Researcher: The target is a DUF1652 domain-containing protein from Pseudomonas: MFLSALELRNIIESSFLPRRCQCTLSPDMSMTVKVYADGETDQLDLVKTGIDAHQLNGCREINELIAVLRTDLQKHYTEPGHNQGLRKAF

The starting nanobody, numbered sequentially along its chain, is: QVQLVESGGGLVQPGGSLRLSCAASGFTFSDHDMSWVRQAPGEGFEWVSSIFTNGMKLDGDSAKGRFTTSRDDAKNTLYLQMSNLQPEDTGVYYCATIQRLGDDRRKISWGQGTQVTVSS

Structure prediction before any mutation:
Amino acid sequence: MFLSALELRNIIESSFLPRRCQCTLSPDMSMTVKVYADGETDQLDLVKTGIDAHQLNGCREINELIAVLRTDLQKHYTEPGHNQGLRKAF
Amino acid sequence: QVQLVESGGGLVQPGGSLRLSCAASGFTFSDHDMSWVRQAPGEGFEWVSSIFTNGMKLDGDSAKGRFTTSRDDAKNTLYLQMSNLQPEDTGVYYCATIQRLGDDRRKISWGQGTQVTVSS
């Protein structure tokens, strides 16, 4: 299955719902994922750059990436100063 | 205006099944990716699954092998068939869609949710 850059970006962004997520993909297939904090703020809870997107062409590979990103996001919440649970986005 | 209305929740015993529905209006349903998200009592939100306009489906860890997401574009309806439900599946289930309002702007539209309770 071949995915367009737009399709891949949409898939990644949807997997972080309800959090606002911005995924960008450069011409060299380097991907950046930004996951924002809850609420009406531009605070970022995760910024992951330099993701190699060459092999992100199927559900397995995409799910593996999502799992890594979610682990990184969870570490952000469990570090000192982040003892509050997630809030519902609106 | 975008409206999403979830239904089909209820009380089931562990191992049971439920089928959730999400009726959509106020946008061209067939042009939008659709997602299920849930929130357990006292917990944060968890992405459950998405179904994309290109026919692809992506399931989160909690849904793999037990939940099937589908859509009927003629009826503007999103479905979640849940099987082998466990107490940890208890929560409010929401359908959601992202409206992309330019290169950097995203608006997430939600329904009110439907309660699923799995209790022995």

Modeller: All structures and binding effects here are computed predictions, not experimental measurements.

Researcher: The first mutant has H32N, R105S and R106L. Binder H32 and R105 make no steady contact, while R106, in CDR3, forms a salt bridge with target E13 near target R9. Would it be predicted to bind better or worse?

Modeller: Better, so all three changes carry forward. L106 packs against E13, and N32 and S105 stay out of contact. Removing a positive charge beside R9 may outweigh losing the salt bridge, though no change is isolated.

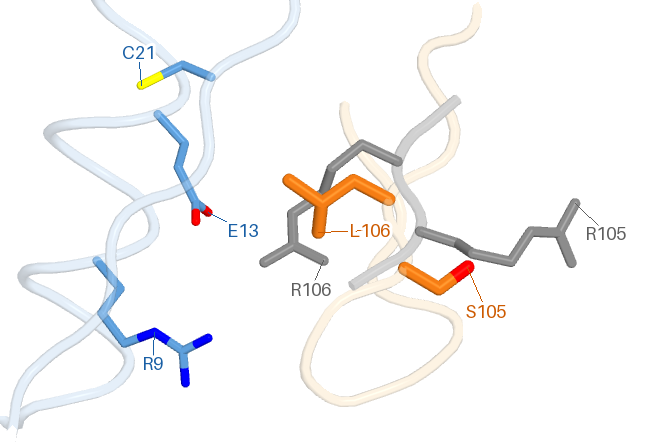
R106L and R105S near target R9, E13 and C21, with old side chains gray, new ones orange and target residues blue. Dashes in these pictures mark polar contacts in a single prediction; the text counts only contacts that most of the models share.

Researcher: Next come L58I and I108T. L58, in CDR2, packs against target I11 and C59, and I108, in CDR3, against target L17. Would this mutant be expected to outcompete the best design so far?

Modeller: Yes, plausibly it would, and both changes stay. I58 keeps only C59, and T108 just grazes L17, which binder W110 now reaches. Several other packing contacts disappear, so the contacts don't explain the gain.

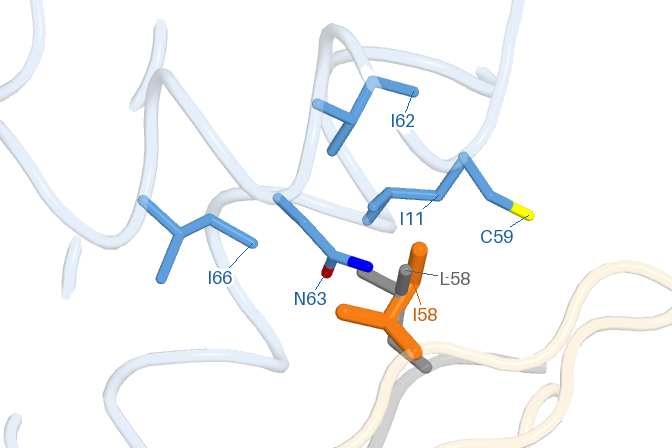
L58I beside target I11, C59 and I62.

Researcher: In CDR3, I98 packs against target L17. R100 lies against target L6, near R9, with a hydrogen bond to N10 and a salt bridge to E13. D104 pairs with target R9 and hydrogen-bonds to Q22. What do I98L, R100K and D104A do to predicted affinity?

Modeller: They lower it sharply, leaving no reliable binding pose. Lysine keeps the charge but lacks arginine's broad hydrogen-bonding group, and alanine cannot pair with R9. Either could matter, as could leucine's different shape.

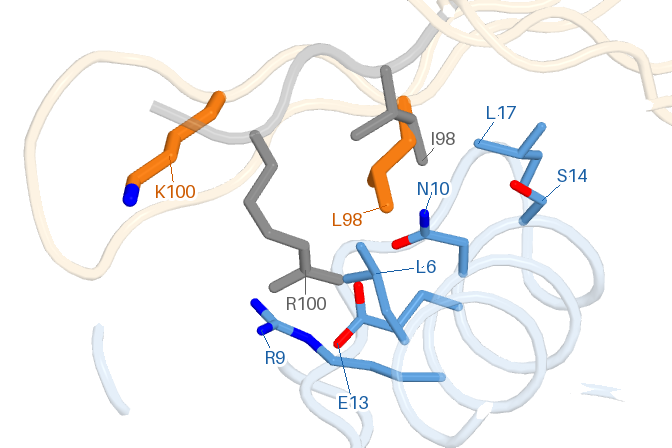
I98L and R100K near target N10, E13 and L17.

Researcher: Do I58L, G102S and K107E improve predicted binding? I58 packs against target C59, while G102 and K107, in CDR3, have no lasting contact.

Modeller: Yes, and this becomes the best design so far. The restored L58 regains target I11, while S102 and E107 make no steady contact. Binder D104 adds a backbone hydrogen bond to target Q22, and binder D103 loses its bonds to target R9. Better packing or a shifted loop might explain the gain.

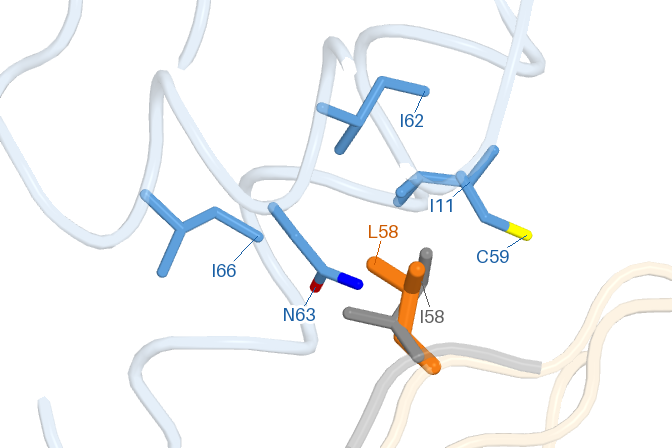
I58L beside target I11, C59 and I62.

Researcher: M56, in CDR2, rests on target G58 and C59, and D104 holds target R9 and Q22. Would the binder be predicted to bind better or worse after M56E and D104L?

Modeller: Much worse, apparently, with no convincing placement on the target. Glutamate brings charge to a largely nonpolar patch, and leucine cannot replace aspartate's salt bridge. Both are plausible causes.

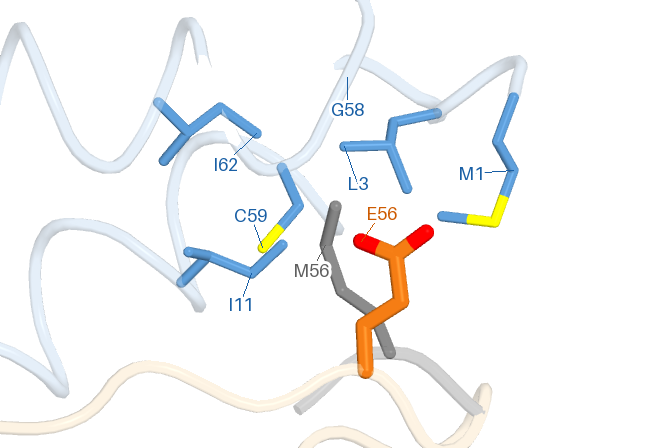
M56E near target I11, G58 and C59.

Researcher: In CDR2, S50 brushes target S14, and L58 packs against target I11 and C59. Would a mutant with S50N and L58N be expected to outcompete the best design so far?

Modeller: No, plausibly it would lose by a wide margin. N50 hydrogen-bonds to target S14 and N58 to target S15, but leucine's packing is gone, and binder W47, F52 and M56 each lose packing too. The new hydrogen bonds seem a poor trade for that nonpolar fit.

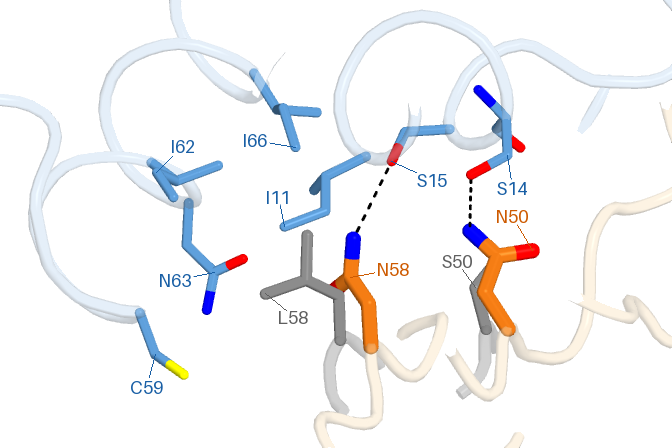
L58N and S50N near target I11, S14, S15 and C59.

Researcher: I98 now packs against target S14 and L17, and R100 still bonds to target N10 and E13. What do I98Q and R100E do to modelled affinity?

Modeller: They lower it greatly, and the model finds no dependable pose. Glutamate would probably repel E13, while glutamine puts a polar group against the greasy L17.

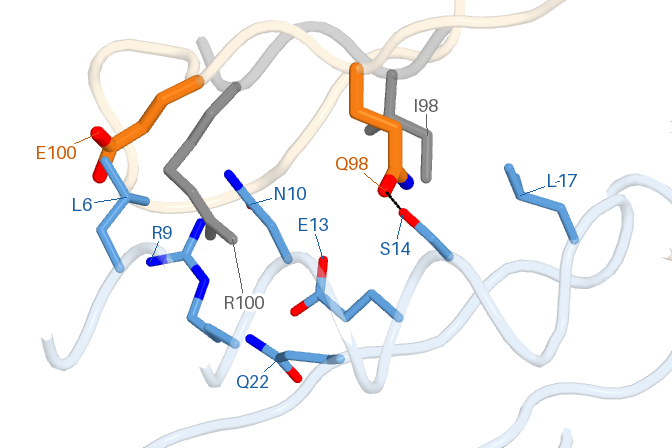
R100E and I98Q near target N10, E13, S14 and L17.

Researcher: Do D33N, S35Y and L58K improve predicted binding? In CDR1, D33 grazes target N10, and S35 grazes target S14 and L17. L58 sits on target I11 and C59.

Modeller: No, they make it far worse, and the binder's placement becomes uncertain. Tyrosine may be too bulky for serine's space, and lysine may bury a charge near I11.

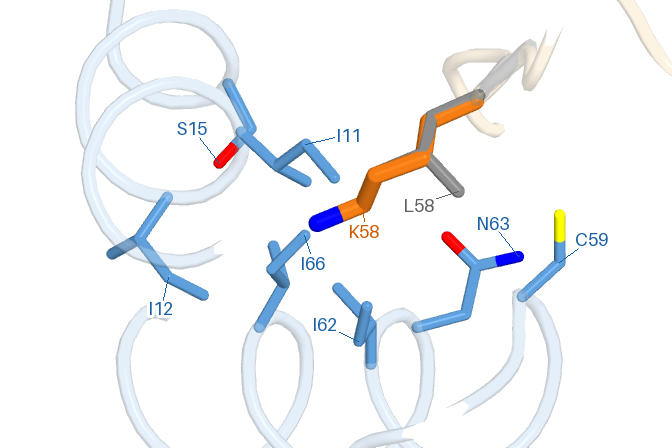
L58K, overlaid on the earlier design's pose, near target I11, S15 and C59.

Researcher: R100 bonds to target N10 and E13, and L106 packs against E13. Would the binder be predicted to bind better or worse after R100S and L106R?

Modeller: Far worse, apparently. S100 has no steady contact, while R106 takes over the bonds to N10 and E13, close to target R9. Packing on target L6 is not replaced, and binder I98, D104 and W110 lose contacts. The arginine's position seems to matter, beyond simply having those partners.

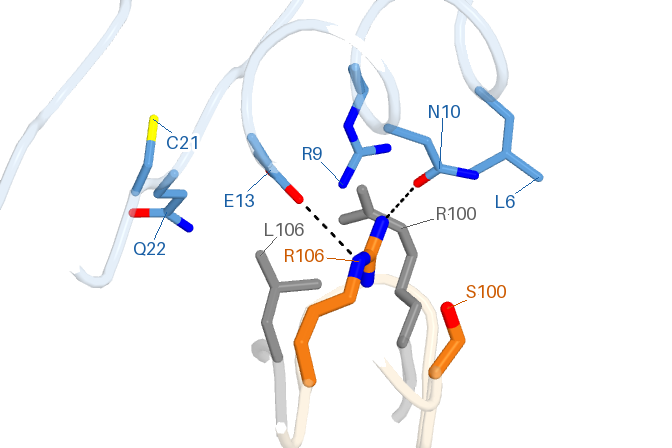
L106R and R100S near target L6, R9, N10 and E13.

Researcher: S35 lightly touches target S14 and L17, D104 bonds to target R9 and Q22, and T108 skims L17. Would a mutant with S35A, D104S and T108A be expected to outcompete the best design so far?

Modeller: No, plausibly it would lose. A35 drops out of contact, S104 only brushes Q22, and A108 packs against L17. Binder D103 picks up the salt bridge to R9. L106 gains packing on target S14, but F52 and I98 lose theirs. Weaker anchoring at Q22 may contribute.

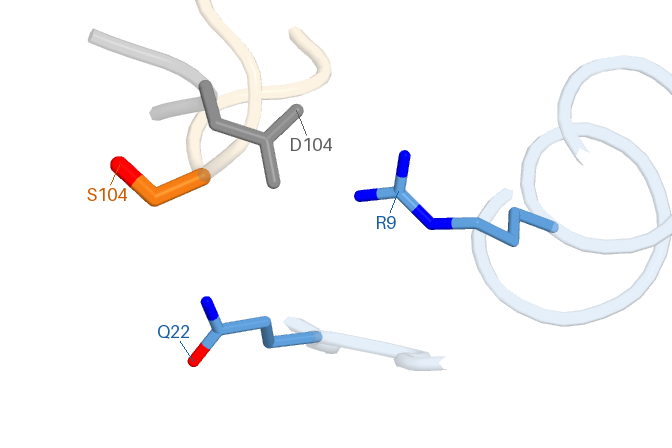
D104S beside target R9 and Q22.

Researcher: What do S35D, M56E and L106F do to predicted affinity? S35 grazes target S14 and L17, M56 packs against target G58 and C59, and L106 against target E13.

Modeller: They lower it steeply, with no trustworthy pose. Both mutants carrying M56E fare badly, which suggests charge is unwelcome there. Still, aspartate near L17 or a bulky ring against E13 could also be responsible.

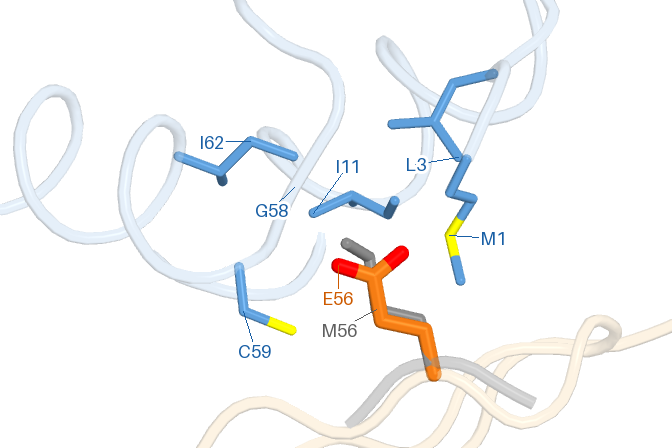
M56E, overlaid on the earlier design's pose, near target I11, G58 and C59.

Researcher: In CDR2, F52 packs against target I11 and S14, and K57 just reaches target C59. Do F52Y and K57V improve predicted binding?

Modeller: No, they're roughly neutral, so neither is kept. Y52 still packs against I11 and adds hydrogen bonds to its backbone and to S14. V57 only grazes C59, and binder M56 loses target G58. The ring probably preserves the fit, while the new bonds may merely repay the cost of stripping water from the hydroxyl.

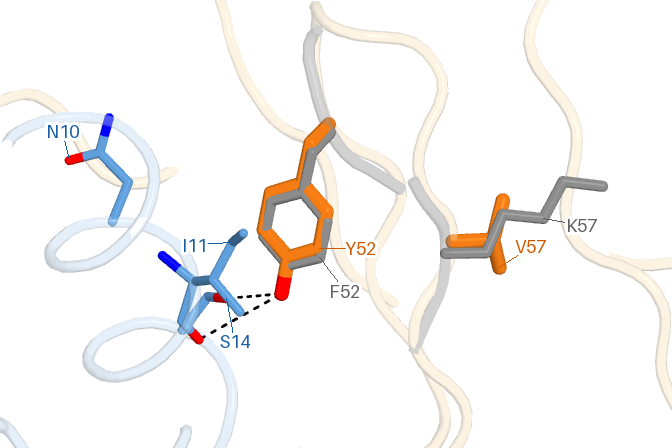
F52Y and K57V, shown with target N10, I11 and S14.

Researcher: F52 lies on target I11 and S14, binder D59 in CDR2 brushes target N63, and L106 lies on target E13. Would the binder be predicted to bind better or worse after F52Q, D59R and L106M?

Modeller: Much worse, apparently, and no clear pose emerges. Unlike tyrosine, glutamine offers no ring to lay against the target helix. That may be the cause, though the other changes could share the blame.

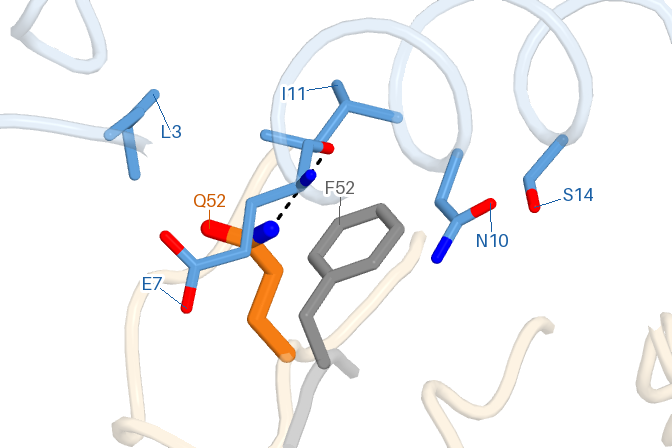
F52Q near target N10, I11 and S14.

Researcher: F52 and L58 both pack against target I11, and I98 against target S14 and L17. Would a mutant with F52I, L58R and I98L be expected to outcompete the best design so far?

Modeller: No, plausibly it would lose heavily, as the model cannot place it with confidence. Isoleucine lacks the flat ring at 52, and arginine brings charge to the nonpolar patch at 58. Either could disrupt packing, as could I98L.

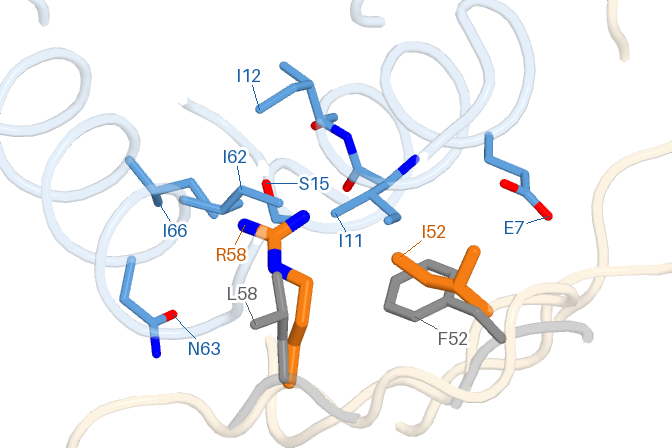
L58R and F52I, overlaid on the earlier design's pose, near target I11, S15 and I62.

Researcher: What do I98L and R100K alone do to predicted affinity? I98 rests on target S14 and L17, while R100 contacts target L6, N10 and E13.

Modeller: They lower it drastically, again without a reliable pose. D104 is intact here, so the earlier loss with this pair need not depend on D104A. Side-chain shape seems to matter at one or both positions, even with charge and hydrophobicity preserved.

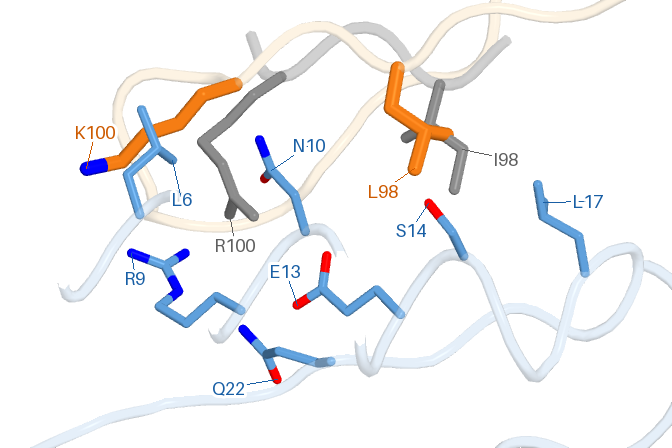
R100K and I98L near target L6, N10, E13 and L17.

Researcher: Do D33Y, R100L and S105A improve predicted binding? D33 skims target N10, R100 bonds to target N10 and E13, and S105 brushes target Q22.

Modeller: No, they make it far worse, leaving the pose unresolved. Leucine cannot make arginine's polar bonds, a likely cause, although tyrosine might also crowd N10.

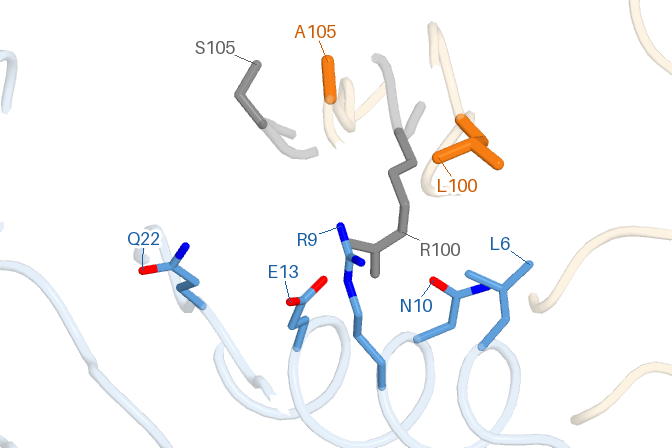
R100L and S105A near target N10, E13 and Q22.

Researcher: Which design comes out best overall?

Modeller: The fourth mutant, which carries H32N, G102S, R105S, R106L, K107E and I108T, with L58 restored. It is predicted to bind far better than the starting nanobody, through a confidently modelled interface.

Its sequence is: QVQLVESGGGLVQPGGSLRLSCAASGFTFSDNDMSWVRQAPGEGFEWVSSIFTNGMKLDGDSAKGRFTTSRDDAKNTLYLQMSNLQPEDTGVYYCATIQRLSDDSLETSWGQGTQVTVSS

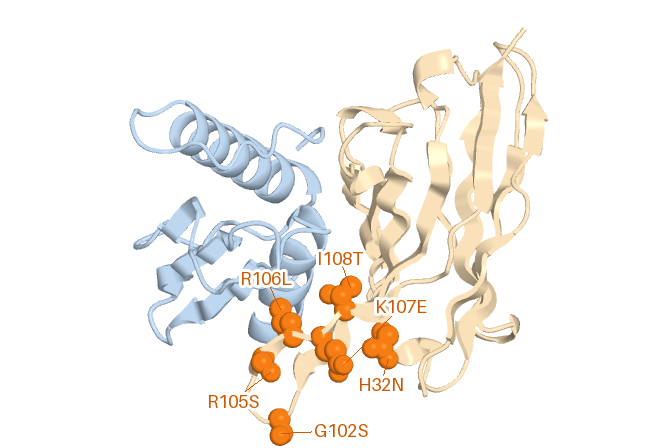
The final complex, with the target pale blue, the binder pale orange and side chains that differ from the start as orange spheres.

Researcher: What does this target want from a binder?

Modeller: The predictions favor nonpolar packing along the target's first helix and neighboring residues. That means an aromatic ring at binder 52 against target I11 and S14, and hydrophobic side chains at 56 and 58 against target C59. Binder I98 and framework F45, W47 and W110 cover target S14, S15, L17 and P18.

They also favor well-placed charges: binder R100 facing target N10 and E13, and binder D104 facing target R9 and Q22, with an uncharged leucine at 106.

They argue against charge at 56, polar or charged side chains at 58, losing the ring at 52, and even conservative replacement of the I98 and R100 pair. Every mutant combines changes, so these preferences remain inferences.